Interviewer: The target is a PAS domain S-box-containing protein from Rhodovibrionaceae.

Target sequence: MLLDEAYARITDAERERSFVMSDPARPDNPIVFANDAFLRLTGYARDEVMGHNCRFLQTPETDGASAAALREAMTQPTAITVDILNRAKDGTPFWNRLRIRPIFGDDGSLENFVGVQNPINADDVRASPLWGIASMAM

Starting minibinder: SFFDGFSSEQLEEKAKFMADFVKAYKNGELSEYPDEQVGIFLKVIADFLKENEELARFFLKYLQ

Folding the sequences together gives this model.
Amino acid sequence: MLLDEAYARITDAERERSFVMSDPARPDNPIVFANDAFLRLTGYARDEVMGHNCRFLQTPETDGASAAALREAMTQPTAITVDILNRAKDGTPFWNRLRIRPIFGDDGSLENFVGVQNPINADDVRASPLWGIASMAM
Amino acid sequence: SFFDGFSSEQLEEKAKFMADFVKAYKNGELSEYPDEQVGIFLKVIADFLKENEELARFFLKYLQ
């Protein structure tokens, strides 16, 4: 997917953020676009990201309530915002206020998901009404 | 299961925060979130409680 194709599917606000696009019609809903802000945030090269499901950002082996909520939202499909603990390529953990939403074609078919990353401080996570969900990752 | 690596103290803390979320829902304190999203979170909580009896017992203790 080219930059102008990705930009045509998302809002101006999302274009200004770290984001990825996935293709749920392909096996395991792989990333088909990642912008430069995402690569800078995560420390991964574009070829390390393309063709993979974005779960590689999650902490190893312990699935949390936020990860389960993301899976459910993508199955319905519907939009969701979660606070989820991610890890950069260098191993540095960061809290990500992640918004995922489906993108529908004119015929109502699910064409993509867009995922927008917002790194946040742990204090903001703990102050969130959703802390009971986010804390299950710990 | 997801919870096999947690101590009883850790399960109790997690159950308390889950109960706090459910209380917030019952008190109308989650109105800024779409109903579909809140429903997903409640389903996830319910699924986790089904997986671990000790977690569920702590949850009920703190829900009261």

Designer: Every structure and outcome here is a computed prediction, not a laboratory measurement.

Interviewer: Say we swap the binder's Phe3 to Ser and Gln37 to Val. Loop residue Phe3 touches target Met136; Gln37, in helix 2, meets target Ile80 and hydrogen-bonds to Thr81's backbone. Gain, loss or no real change?

Designer: A large predicted loss, with no reliable binding arrangement. Either swap could be responsible. The starting design remains our reference.

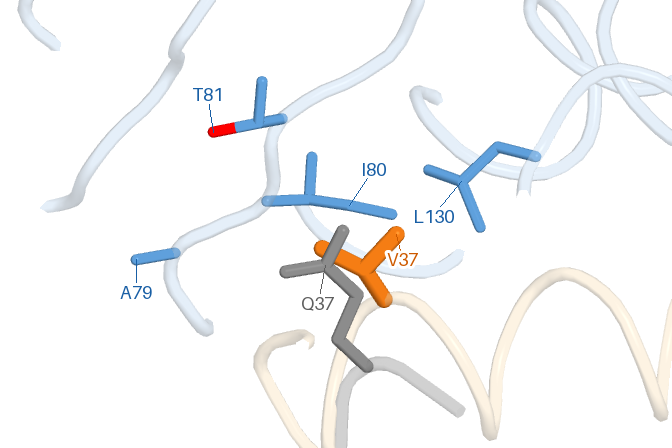
Gln37 to Val, overlaid on the reference near target Ile80 and Thr81, with the old side chain gray, the new orange and target residues blue. Here and below, any dashes link polar atoms that lie close in one sampled model; only those that persist from model to model count as bonds in the text.

Interviewer: How would Phe2 to Arg with Val44 to Arg change things? Loop residue Phe2 contacts target Thr62, Asp63, Gly64 and Met136; Val44, in helix 2, faces target Ala65, Ala68 and Ala69.

Designer: They would greatly weaken predicted binding, leaving no dependable placement. Arginine seems ill-suited to that alanine patch, though two swaps cloud the cause.

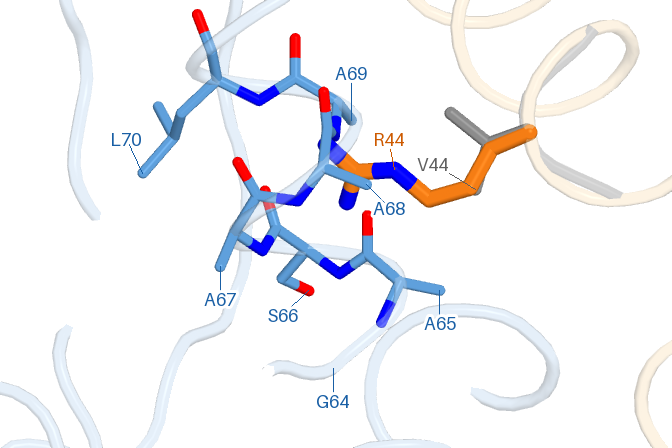
Val44 to Arg, overlaid on the reference near target Ala65, Ala68 and Ala69.

Interviewer: Lys14, in helix 1, touches target Met136 and hydrogen-bonds to Ser135's backbone. Lys14 to Met binds about like the reference: true or false?

Designer: False; predicted binding is far worse, and the placement is uncertain. Methionine cannot make that side-chain bond, which this design may need.

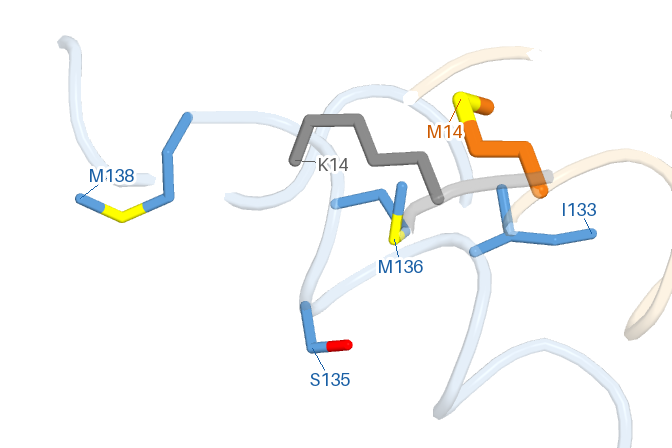
Lys14 to Met, with target Ser135 and Met136.

Interviewer: Does Phe2 to Thr, beside target residues 62 to 64 and Met136, improve binding?

Designer: No, the prediction is far worse. Threonine reaches only Gly64, probably too short to replace the ring. Binder Phe6 also loses target Met138, and Lys14 its bond to Ser135.

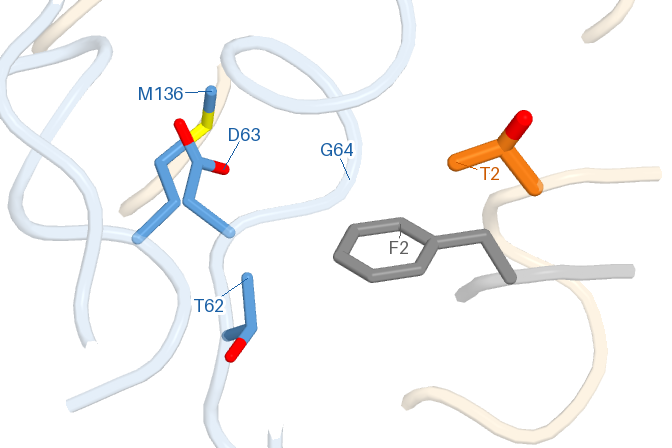
Phe2 to Thr, with target Asp63, Gly64 and Met136.

Interviewer: Say we make Phe2 to Arg alone, against those same neighbors. Gain, loss or neither?

Designer: A predicted gain, making this the reference. Arginine forms a salt bridge with target Asp63 and hydrogen-bonds to its backbone, apparently outweighing repulsion from nearby target Arg71. That implicates Arg44 in the earlier pair.

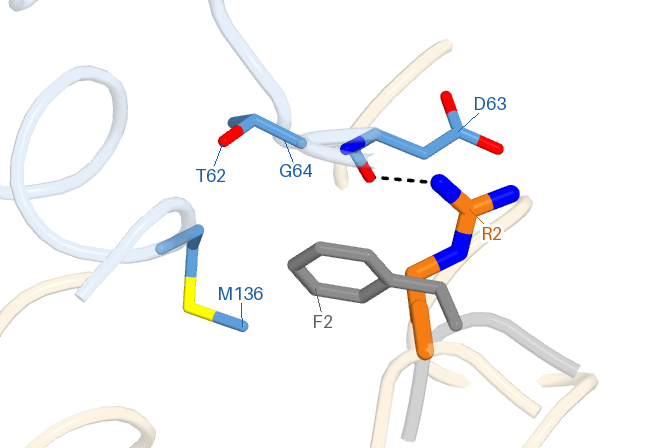
Phe2 to Arg, with target Asp63, Gly64 and Met136.

Interviewer: Phe48, in helix 2, rests against target Gly64, Ala65, Ala68 and Met136. What would Phe48 to Tyr do?

Designer: It would sharply weaken modelled binding, with no trustworthy arrangement emerging. The added hydroxyl may be unwelcome on this largely nonpolar surface.

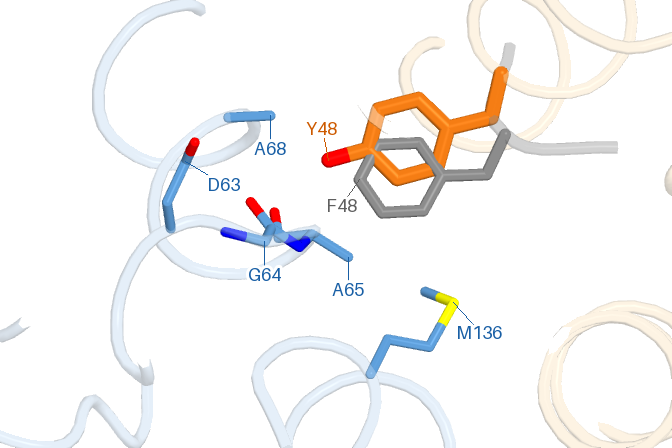
Phe48 to Tyr, with target Gly64, Ala65, Ala68 and Met136.

Interviewer: Next, Lys14 to His with Ile40 to Leu. Lys14 now bonds to the target backbone at Ser135 and Met138; Ile40, in helix 2, contacts target Ala69, Glu72, Ala73, Gln76 and Ile80. Is the candidate about equal to the reference?

Designer: No, it is predicted far worse, without a convincing placement. Histidine's shorter reach or leucine's different branching could be responsible.

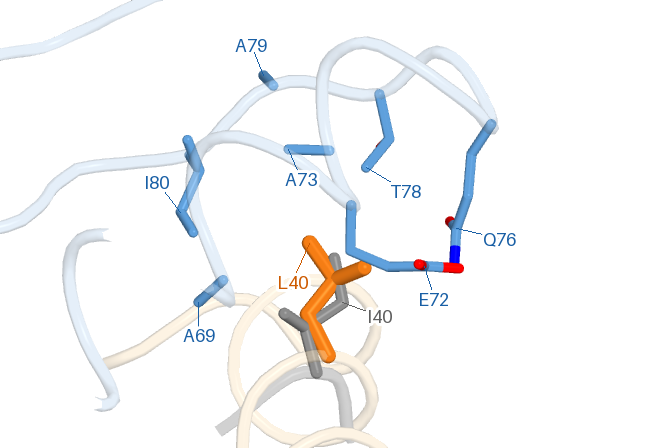
Ile40 to Leu, with target Ala69, Glu72, Ala73, Gln76 and Ile80.

Interviewer: Do Phe17 to Asn and Met18 to Leu help? These helix 1 residues touch target Trp131 and Met136, respectively.

Designer: Yes, predicted binding improves, and both join the reference. Asn17 hydrogen-bonds to target Ser135 and Leu18 keeps Met136, although binder Leu30 loses target Pro129. The new bond may help, but neither swap can be credited alone.

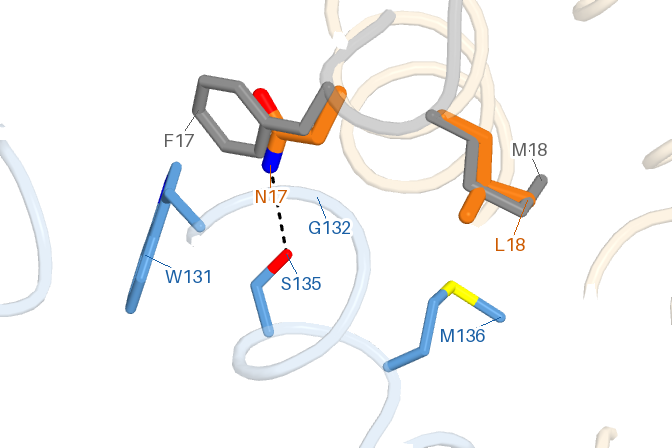
Phe17 to Asn and Met18 to Leu, with target Trp131, Ser135 and Met136.

Interviewer: Say we put Val44 to Pro against the target's three alanines. Gain, loss or neither?

Designer: A large predicted loss, with no credible bound position. Proline lacks a backbone amide hydrogen and probably distorts helix 2.

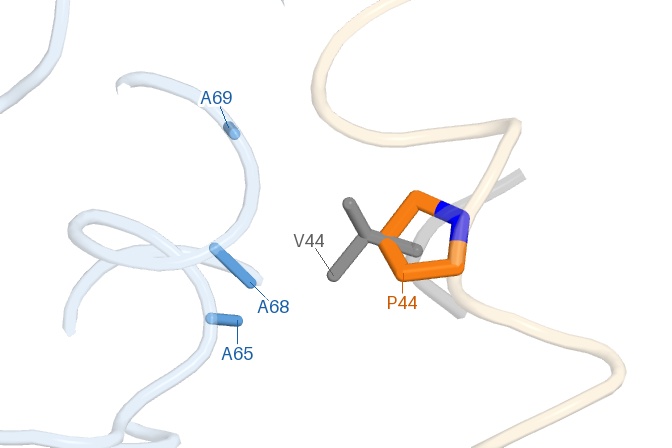
Val44 to Pro, overlaid on the reference near target Ala65, Ala68 and Ala69.

Interviewer: How would Lys14 to Met with Ile40 to Phe fare? Lys14 holds target Ser135 and Met136, while Ile40 spans target Ala69 to Ile80.

Designer: Modelled binding weakens greatly, and the binder shifts. Met14 keeps Met136, but Phe40 meets only target Ala68, Ala69 and Glu72, and binder Phe41 loses Ile80. New backbone bonds from Arg2 don't compensate. The ring may be too bulky.

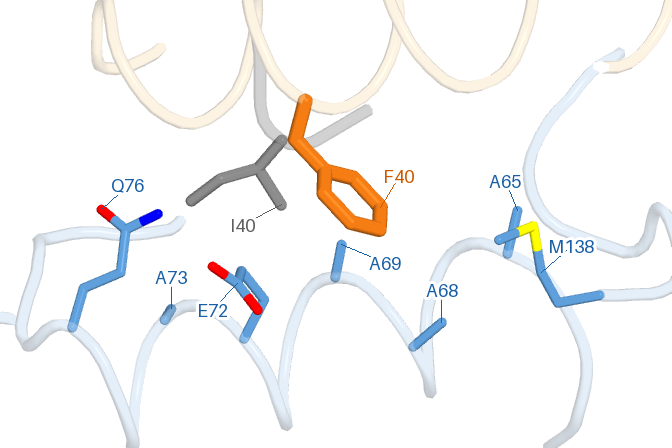
Ile40 to Phe, with target Ala68, Ala69, Glu72 and Gln76.

Interviewer: On this reference, Phe48 still covers target Gly64, Ala65, Ala68 and Met136. Phe48 to Tyr binds about equally: true or false?

Designer: False; it is predicted worse. Tyrosine keeps Ala65 and Met136 and bonds to Ala65's backbone, but binder Lys43 loses its salt bridge with target Glu72. Accommodating the hydroxyl may disturb the helix's fit.

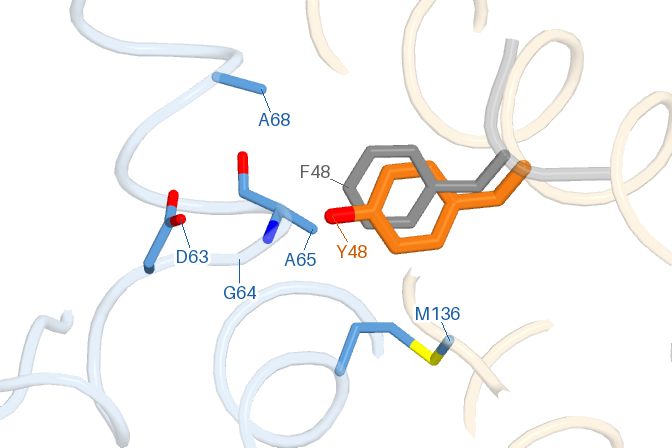
Phe48 to Tyr, with target Ala65, Ala68 and Met136.

Interviewer: Does Phe48 to Gln do better than the reference on that patch?

Designer: No, computed binding is worse. Glutamine only grazes target Met136, and a polar amide probably covers this surface poorly, even though Lys14 gains a bond to Met136's backbone.

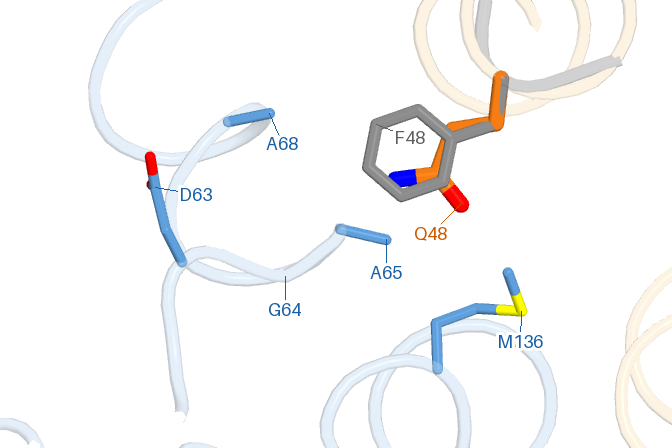
Phe48 to Gln, with target Ala65, Ala68 and Met136.

Interviewer: Glu36, in helix 2, hydrogen-bonds to target Thr78. Say we swap Glu36 to Asn: gain, loss or neither?

Designer: No real predicted change, so Glu36 stays. Asparagine keeps the bond, suggesting the charge is dispensable. Binder Gln37 gains contact with target Ala79, without evident benefit.

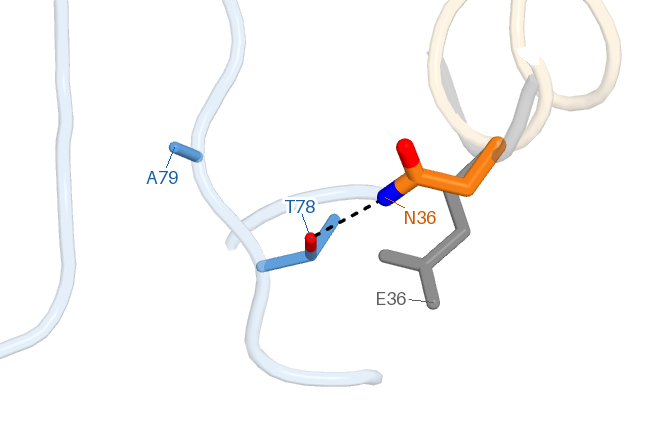
Glu36 to Asn, with target Thr78 and Ala79.

Interviewer: How would Phe3 to Arg, where the ring touches target Met136, change the interaction?

Designer: It likely wouldn't, by prediction, and Phe3 stays. Arginine finds no lasting target contact, so the ring seems expendable here. That casts tentative suspicion on Val37 in the first candidate.

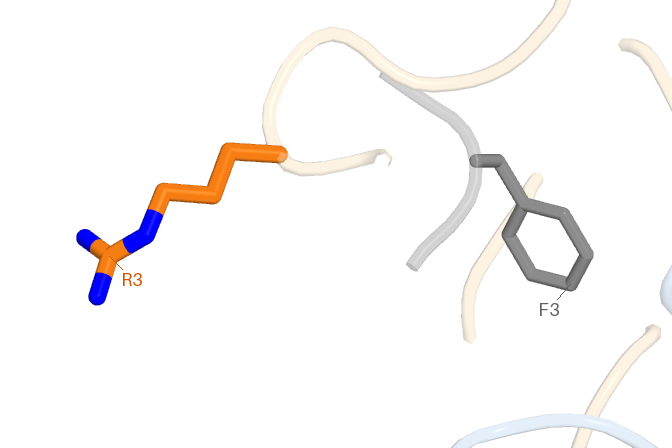
Phe3 to Arg, with the old binder overlaid on the new pose and no target residue close enough to draw.

Interviewer: Phe48 to Ile, again at target Gly64, Ala65, Ala68 and Met136, about matches the reference. True or false?

Designer: True, as modelled, so Phe48 stays. Isoleucine touches only Ala65, yet suffices. Given tyrosine and glutamine, being nonpolar seems to matter more than contact area.

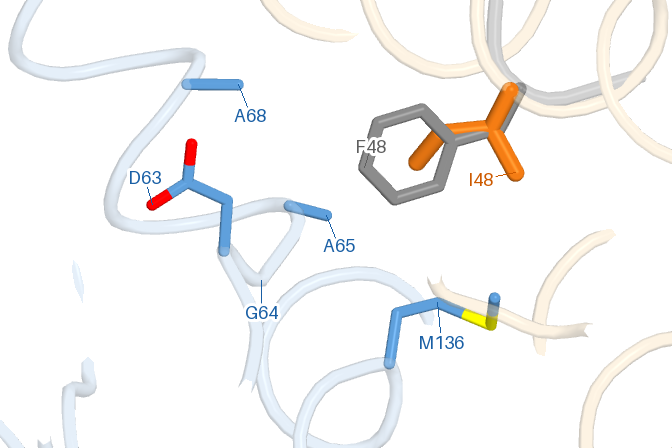
Phe48 to Ile, with target Ala65, Ala68 and Met136.

Interviewer: Do Phe3 to Tyr and Lys14 to Val help? Both old residues touch target Met136, and Lys14 bonds to Ser135.

Designer: No, predicted binding is far worse, with no settled arrangement. Since position 3 tolerates arginine, I suspect valine, which is short and less suited to a helix, but it isn't isolated.

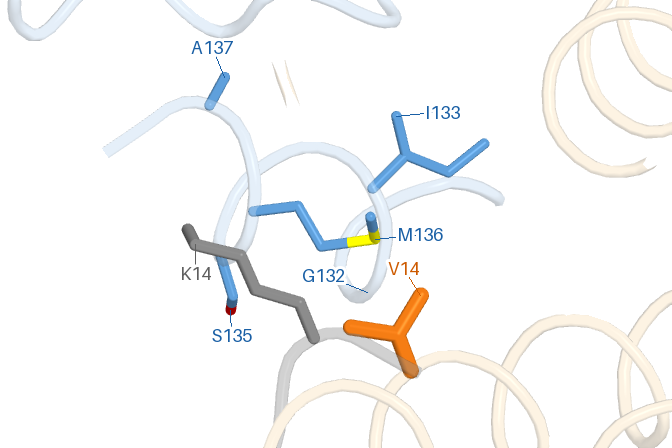
Lys14 to Val, with target Ser135, Met136 and Ala137.

Interviewer: Say we make Lys14 to Met alone on this reference, where lysine meets target Ser135 and Met136. Gain, loss or neither?

Designer: A predicted gain, and it becomes the reference. Met14 lies against target Met136 and Ala137, Arg2 also reaches Ala137, and Asn17 meets Trp131. This swap hurts the starting design, so Arg2, Asn17 or Leu18 presumably lets nonpolar packing replace the hydrogen bond. It also points to Phe40 as the liability in the earlier pairing.

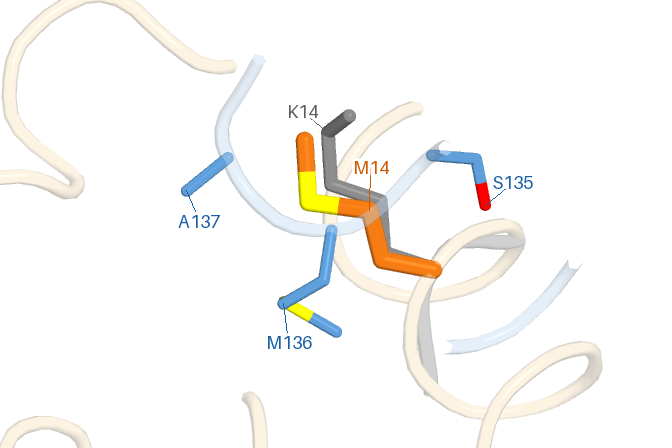
Lys14 to Met, with target Ser135, Met136 and Ala137.

Interviewer: Which design is best overall?

Designer: That one, predicted to bind far better than the start. It carries Phe2 to Arg, Lys14 to Met, Phe17 to Asn and Met18 to Leu.

Final sequence: SRFDGFSSEQLEEMAKNLADFVKAYKNGELSEYPDEQVGIFLKVIADFLKENEELARFFLKYLQ

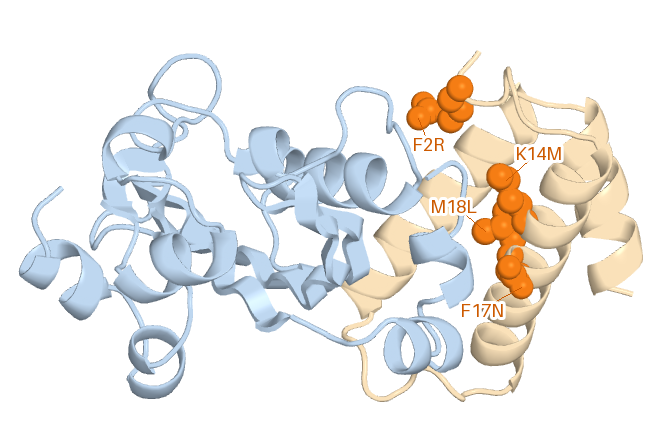
The final complex, with the target pale blue, the binder pale orange and changed side chains as orange spheres.

Interviewer: What does this target want from a binder?

Designer: The predictions favor a nonpolar face on helix 2: Ile40 and Val44 against the target's alanine-rich helix, and phenylalanine or isoleucine at 48. Binder Phe21, Tyr33, Phe41 and Ile45, never swapped, cover the target around Pro129, Leu130 and Ile133.

Around that core, they favor Arg2 pairing with target Asp63, Gln37 bonding to Thr81 and Lys43 pairing with Glu72. Near target Met136, they favor long, nonpolar Met14, but only in the design already carrying Arg2, Asn17 and Leu18. Positions 3 and 36 look more forgiving.

They disfavor threonine at 2, phenylalanine at 40, arginine or proline at 44, and polar groups at 48.